An aspartate sits on a loop of the target, a 2Fe-2S ferredoxin-type domain-containing protein from Alphaproteobacteria. It is the one charged residue in a site otherwise made largely of small or hydrophobic ones, and facing it is an 89-residue minibinder. Every structure and every change in binding described here is computed, and none has been measured.

The target sequence: MGVDQDQSMELQKLADVKLIITDRAGEVRNVTAQSGDVLMQVLREHVDLTLGTCGGAISCGTCLVTLSPQWLASLPAASDDEAEMLEALDAGAFSRLSCQLAVDAAADGMEATIAPEE

The starting binder: SEYEREIRRIEGTIRRLEERELRDKELLKELIEEYKRIKRTTGSSRERRRAERRVITKERNVREDKILLEFYQRLLREKIEEAERAARQ

The predicted pose of the binder on its target:
Amino acid sequence: MGVDQDQSMELQKLADVKLIITDRAGEVRNVTAQSGDVLMQVLREHVDLTLGTCGGAISCGTCLVTLSPQWLASLPAASDDEAEMLEALDAGAFSRLSCQLAVDAAADGMEATIAPEE
Amino acid sequence: SEYEREIRRIEGTIRRLEERELRDKELLKELIEEYKRIKRTTGSSRERRRAERRVITKERNVREDKILLEFYQRLLREKIEEAERAARQ
């Protein structure tokens, strides 16, 4: 009886989310993530191991990405700490720190670009 | 209603983006003047390149502010239309 609910929750957490990623060299990659994954970790694993020098502590900008407007509109607002870092980086309106973002169903088919170094 | 809350949230975001755009435009003017000063008064190519990069980055930020603002304005229109359709049912 309760096993079916537990299985449903696990399947929801494991649901595939397709992402279209442009790396720092400008190459477009199709990446599959699972719902609930932290976006920075997905990008490190599939695209660029050098992301996330601070490990998500919001003290560096290596996890900076730009997102499509549709994806941005689906996300909760940046925390005060994230917003302060984005302002310090002089990041544009489409920018978020990927260490602060969980991939969910709204991200399916969405595009992200890894910000250039520096 | 649920539609009213979402519409108000989108309107709030639009206001914030309008304020951001105005601020970024004013900062851009300041950075351009600073770049002009540096070009006129220093021999340091490092300082000139840094000032130039700040202008270019802020120009991009102004463009992005406008694009995102236009996206939210369309989103608002769509949500108002959605609310109107729901009211007819």

That aspartate is Asp90, and the binder's second helix surrounds it with Thr57, Lys58, Arg60 and Asn61. Farther along the same helix, Glu64, Ile67, Leu68, Phe71 and Tyr72 cover a patch formed by target Pro69, Gln70, Ala73, Ala93 and Phe94. From the first helix, Arg20 reaches the target loop at Ala91 and Ala93. Each candidate is built on the best design so far, the current lead, and compared with it.

With Thr13Ile/Leu27Glu, is the binder predicted to become less sticky toward the target? Yes, less sticky. Neither first-helix position has a steady contact beforehand, and Ile13 gains none. Glu27, however, brings a negative charge near target Asp90. Repulsion is a plausible cause, although the two substitutions are not tested separately.

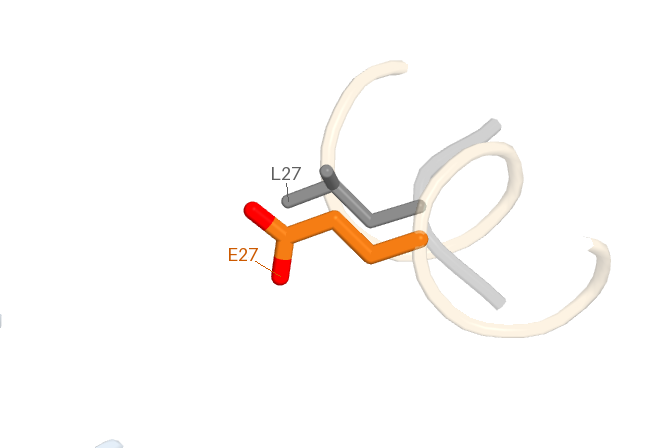
Leu27Glu, with the old side chain in gray and the new in orange; target residues, blue in the close-ups, are too distant to appear here. These views use one predicted model apiece and draw its polar contacts as dashes; the text follows the consensus of the predictions, so the two can differ.

In what direction, if any, would Arg60Asn/Phe71Ile move predicted binding? Sharply downward. Arg60 hydrogen-bonds to the backbone of target Asp90, while the shorter asparagine makes no lasting contact. Phe71 lies against target Pro69 and Gln70, and isoleucine keeps only the proline. Both ends of the interface give something up, so either loss could be responsible.

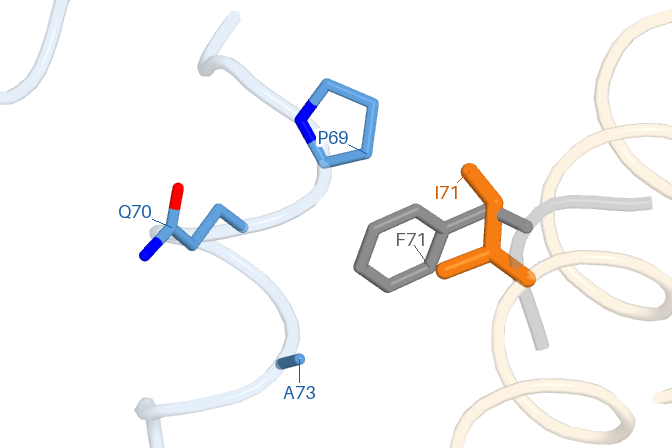
Phe71Ile beside target Pro69, Gln70 and Ala73.

Does modelled binding survive Arg20Met/Asp65Ser intact? Yes, essentially intact, though the current lead stays. Methionine keeps Arg20's contact with target Ala93 but cannot make its hydrogen bond to the Ala91 backbone. Binder position 65 only grazes Ala93 either way. Meanwhile binder Tyr72 gains a hydrogen bond to the backbone of target Ala73, which may offset the loss.

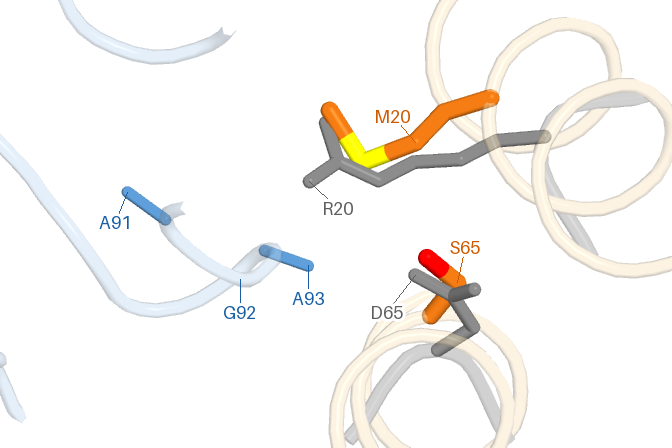
Arg20Met and Asp65Ser with target Ala91, Gly92 and Ala93.

Is the Leu68Tyr candidate expected to hold onto the target as well as before? No, far less well. Leu68 nestles among target Pro69, Ala93 and Phe94, and with tyrosine there the binder cannot be placed reliably. The larger ring may be hard to accommodate among the binder side chains that surround it in this design.

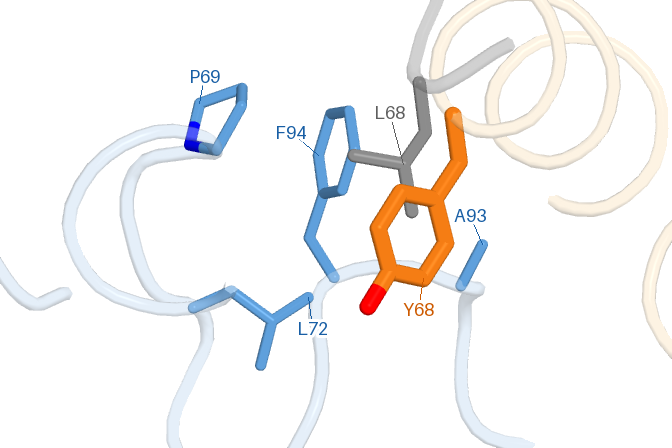
Leu68Tyr among target Pro69, Leu72, Ala93 and Phe94.

Briefly, what does Lys58Arg/Asn61Phe do to predicted binding? It impairs it severely. Lys58 forms a salt bridge with target Asp90, and Asn61 hydrogen-bonds to that residue's side chain and backbone. The candidate has no trustworthy bound arrangement. Arginine keeps the charge with a different shape, while phenylalanine cannot supply asparagine's hydrogen bonds, so both may contribute.

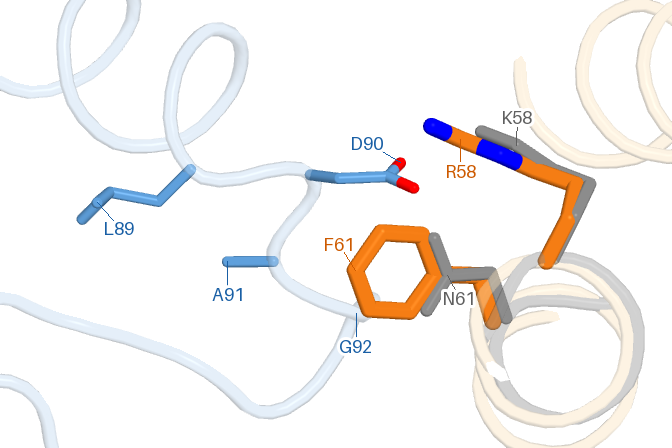
Asn61Phe and Lys58Arg, laid onto the earlier design's pose, near target Leu89, Asp90, Ala91 and Gly92.

With Leu17Gln/Tyr35Glu, does the modelled binder become less sticky? No, about equally sticky, and the substitutions are not kept. Neither original first-helix residue holds a steady contact. Gln17 just brushes target Ala93, and Glu35 stays out of the interface. Binder Arg20 adds a hydrogen bond to the backbone of target Gly92, without evident benefit.

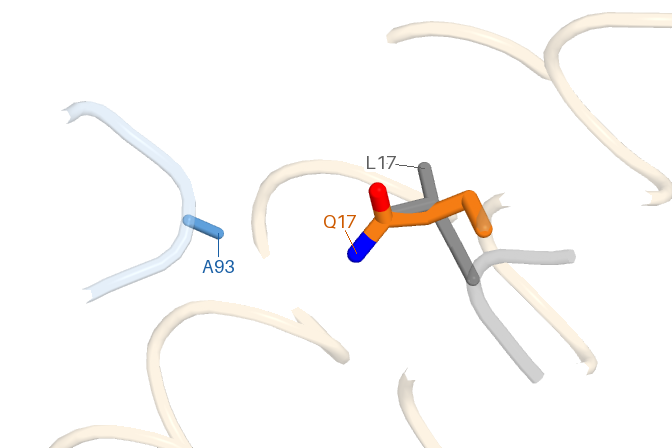
Leu17Gln next to target Ala93.

Which way, if any, would Tyr72Leu move computed binding? Upward, and this candidate becomes the current lead. Leucine rests against target Ala73, as tyrosine does, and binder Arg20 gains the hydrogen bond to target Gly92. That bond also appears in the previous candidate without helping, so the contacts do not fully explain the gain. A smaller hydrophobic side chain may simply fit this edge more comfortably.

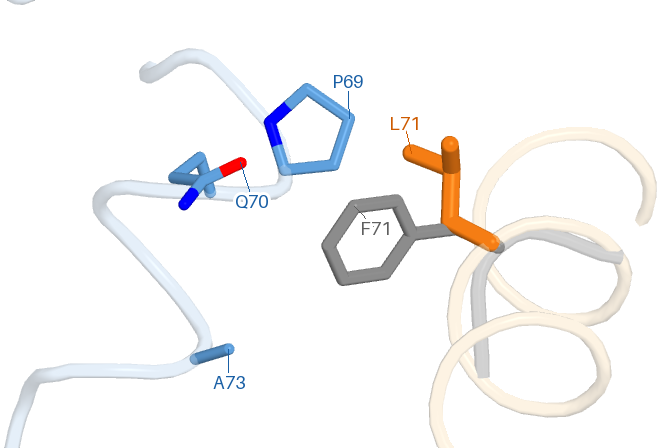
The binder's Tyr72Leu beside the target's Leu72 and Ala73.

Does predicted binding come through Arg20Leu/Thr57His intact? No, it weakens greatly. His57 keeps threonine's contact with target Asp90 and adds hydrogen bonds to its side chain and backbone. Leu20, though, loses all of arginine's hold on target Ala91, Gly92 and Ala93. Since methionine keeps Ala93 and is tolerated, leaving the loop altogether may be the problem, though a cost from histidine cannot be excluded.

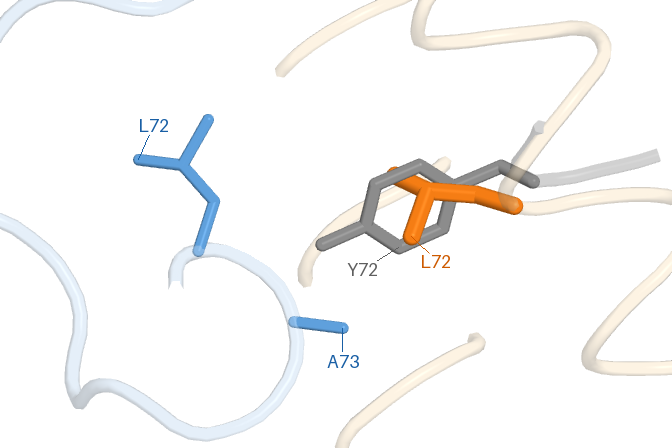

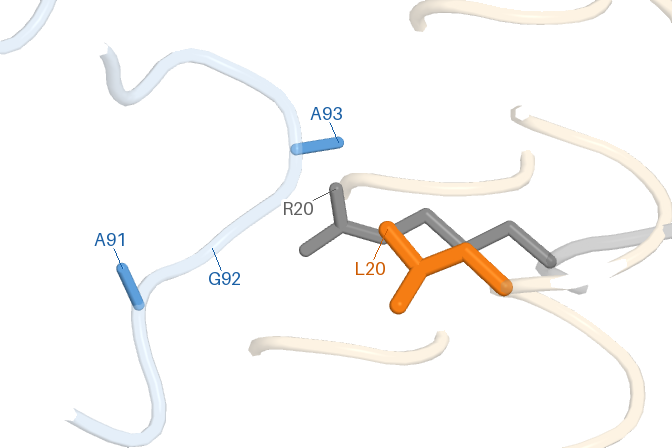

Arg20Leu opposite target Ala91, Gly92 and Ala93.

Does the Arg37Glu/Phe71Arg candidate still hold on as well in the prediction? No, much less well, and no dependable complex emerges. Arg37 has no steady target contact to lose, whereas Phe71 covers target Pro69 and Gln70. Trading that flat ring for a flexible, charged chain is the likelier cause, but the charge reversal at binder position 37 could matter too.

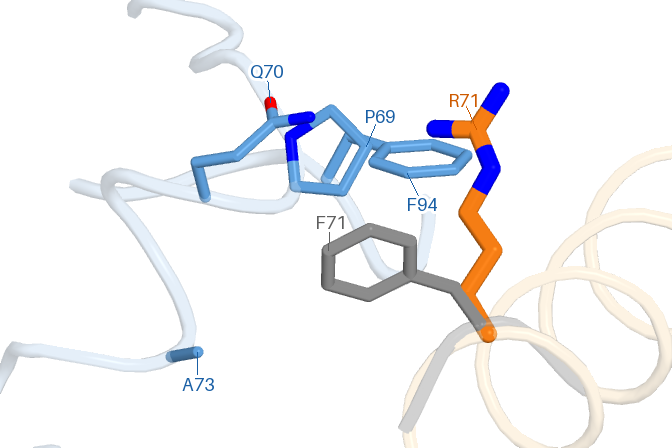
Phe71Arg, laid onto the earlier design's pose, with target Pro69, Gln70, Ala73 and Phe94.

In short, how does Leu72Trp affect modelled binding? It impairs it heavily. Tryptophan still touches target Ala73, but a hydrogen bond that the current lead makes from binder Arg9 to the Ala73 backbone disappears. The bulky ring may crowd this corner, which would agree with leucine outperforming tyrosine here.

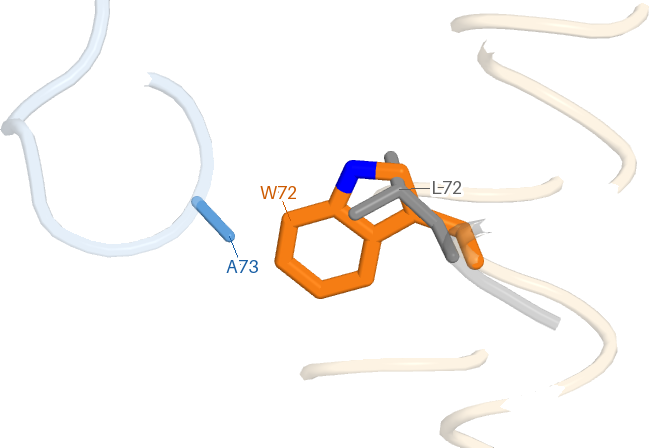
Leu72Trp against target Ala73.

With Arg60Ile, is the binder expected to become less sticky? Yes, far less sticky. Isoleucine's side chain cannot replace arginine's hydrogen bond to the backbone of target Asp90, and the binder's placement becomes uncertain. This substitution comes alone, so it ties the loss to position 60. Together with the asparagine candidate, it suggests that a long, positive side chain suits this spot.

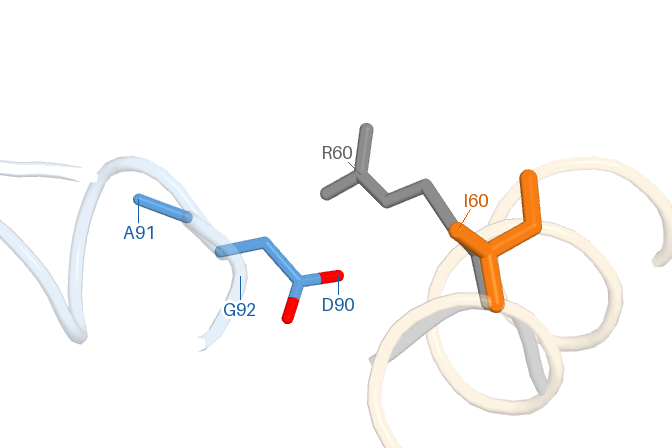
Arg60Ile, laid onto the earlier design's pose, near target Asp90, Ala91 and Gly92.

In what direction, if any, would Tyr35Glu/Leu68Tyr shift predicted binding? Upward, and both substitutions join the current lead. Tyr68 keeps leucine's contacts with target Pro69, Leu72, Ala93 and Phe94 and adds a hydrogen bond to the Ala73 backbone. Binder position 35 remains outside the interface. Yet Leu68Tyr fares very badly in the starting design. Shrinking binder residue 72, one helical turn away, may have made room for the ring, although Glu35 could also play a part.

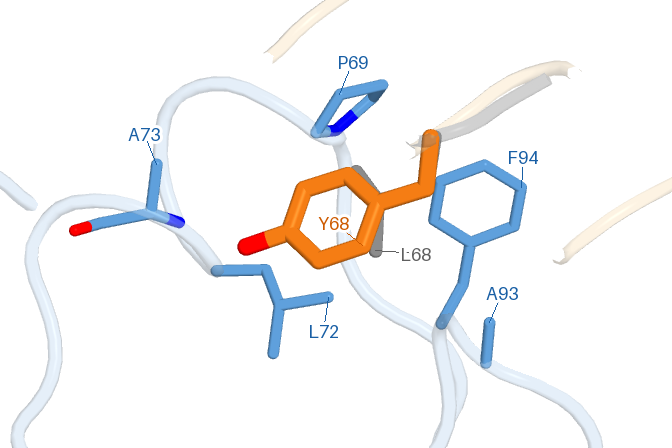
Leu68Tyr with target Pro69, Leu72, Ala73, Ala93 and Phe94.

Does computed binding survive Arg20Asn/Glu64Asp intact? No, it weakens drastically. Asn20 loses arginine's hydrogen bonds to the backbone of target Ala91 and Gly92. Asp64 still touches target Phe94 but lacks glutamate's bond to the Ala93 backbone. Both replacements are polar but shorter, which suggests that reach matters along this loop.

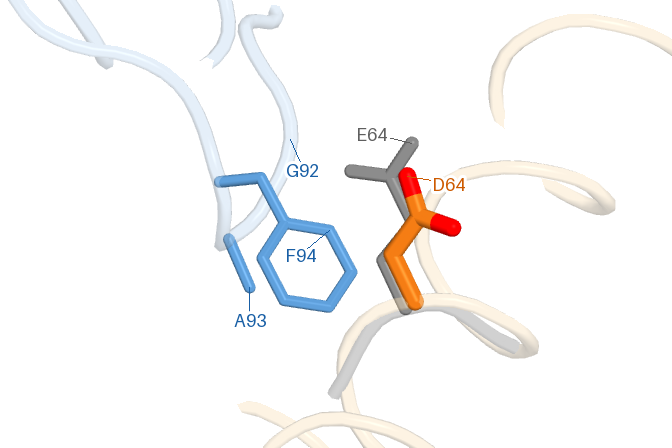
Glu64Asp beside target Gly92, Ala93 and Phe94.

Is the Thr13Met/Ile67Glu candidate predicted to hold on as well as before? Yes, and even better, so it becomes the current lead. Met13 lightly brushes target Ala73, where threonine has no steady contact, and Glu67 lies against target Phe94 as isoleucine does. Glutamate may offer its carbon stem to the ring while its charge faces water. These small differences do not reveal which substitution helps.

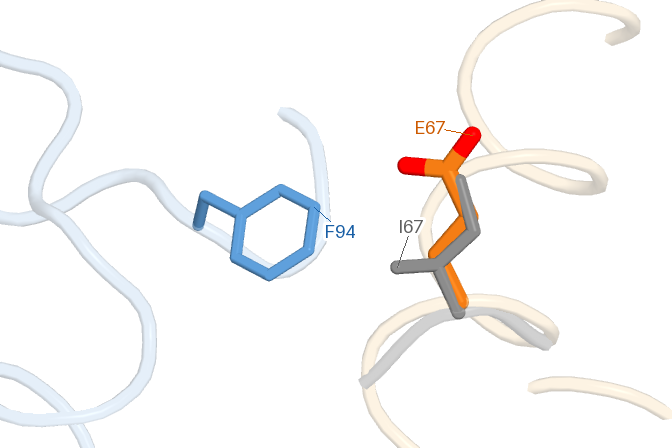
Ile67Glu against target Phe94.

Briefly, what does Lys58Tyr/Tyr68Ile mean for predicted binding? It impairs it greatly, leaving no convincing bound structure. Tyr58 lacks the charge for lysine's salt bridge to target Asp90. Ile68 has neither the ring that covers the target's hydrophobic patch nor the hydroxyl to bond with its Ala73. Either loss might be enough.

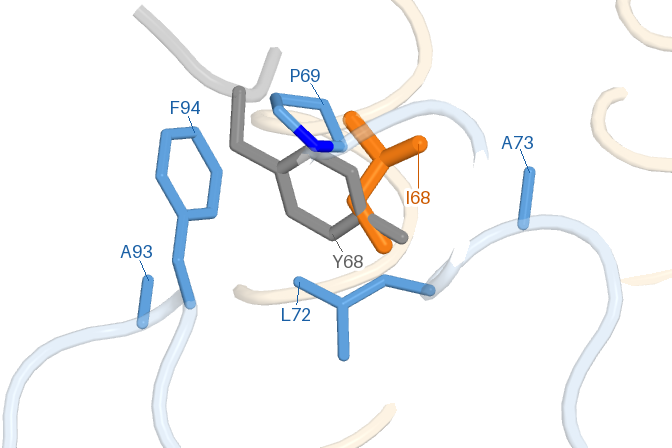
Tyr68Ile among target Pro69, Leu72, Ala73, Ala93 and Phe94.

With Arg20Tyr/Leu72Glu, does the modelled binder become less sticky? Yes, much less, and its position on the target is unresolved. In the current lead, Arg20 bonds to the backbone of target Ala91 and Gly92 and leans on Ala93, while binder Leu72 only skims target Ala73. A rigid ring may follow the loop poorly, and a charge may be unwelcome beside alanine, but the effects cannot be separated.

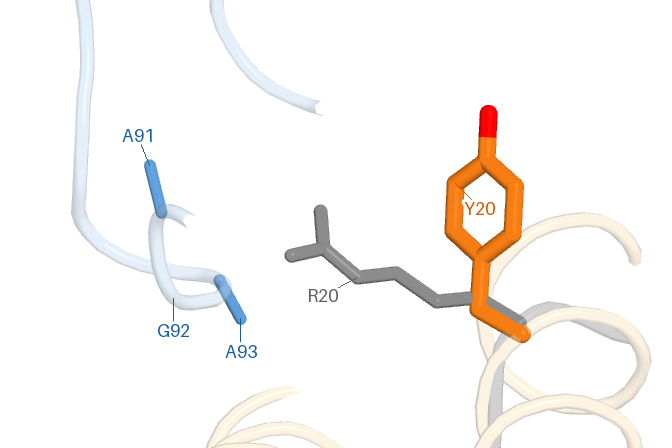
Arg20Tyr, laid onto the earlier design's pose, facing target Ala91, Gly92 and Ala93.

The best design overall carries Thr13Met/Tyr35Glu/Ile67Glu/Leu68Tyr/Tyr72Leu. It is predicted to bind far better than the start, and its interface is modelled with confidence.

Its sequence: SEYEREIRRIEGMIRRLEERELRDKELLKELIEEEKRIKRTTGSSRERRRAERRVITKERNVREDKEYLEFLQRLLREKIEEAERAARQ

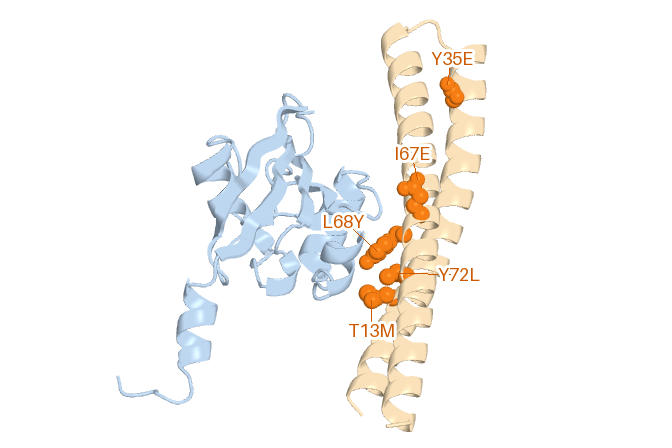
The whole final complex, with the target in pale blue, the binder in pale orange and the side chains that differ from the start as orange spheres.

Around target Asp90, the predictions favor a polar, positively charged binder surface: Lys58 for the salt bridge, Asn61 for hydrogen bonds and Thr57 alongside. Arg60 is worth keeping too, since replacing it goes badly, even though it is not among the final design's steady contacts. The target backbone from Ala91 to Ala93 appears to call for long side chains, supplied by binder Arg20 and Glu64, with methionine tolerated at position 20 in one pairing.

Over the target's hydrophobic patch, the predictions favor binder Phe71 on Pro69 and Gln70, and Tyr68 at the center when accompanied by leucine at binder position 72 and glutamate at 35. Tyr68 and Arg9 bond to the backbone of target Ala73, and binder position 67 accepts glutamate beside target Phe94. The changes to avoid, mostly inferred from paired substitutions, are an acid at binder position 27, shorter side chains along the loop, replacements for Lys58, Asn61 or Phe71, and a bulky ring at position 72.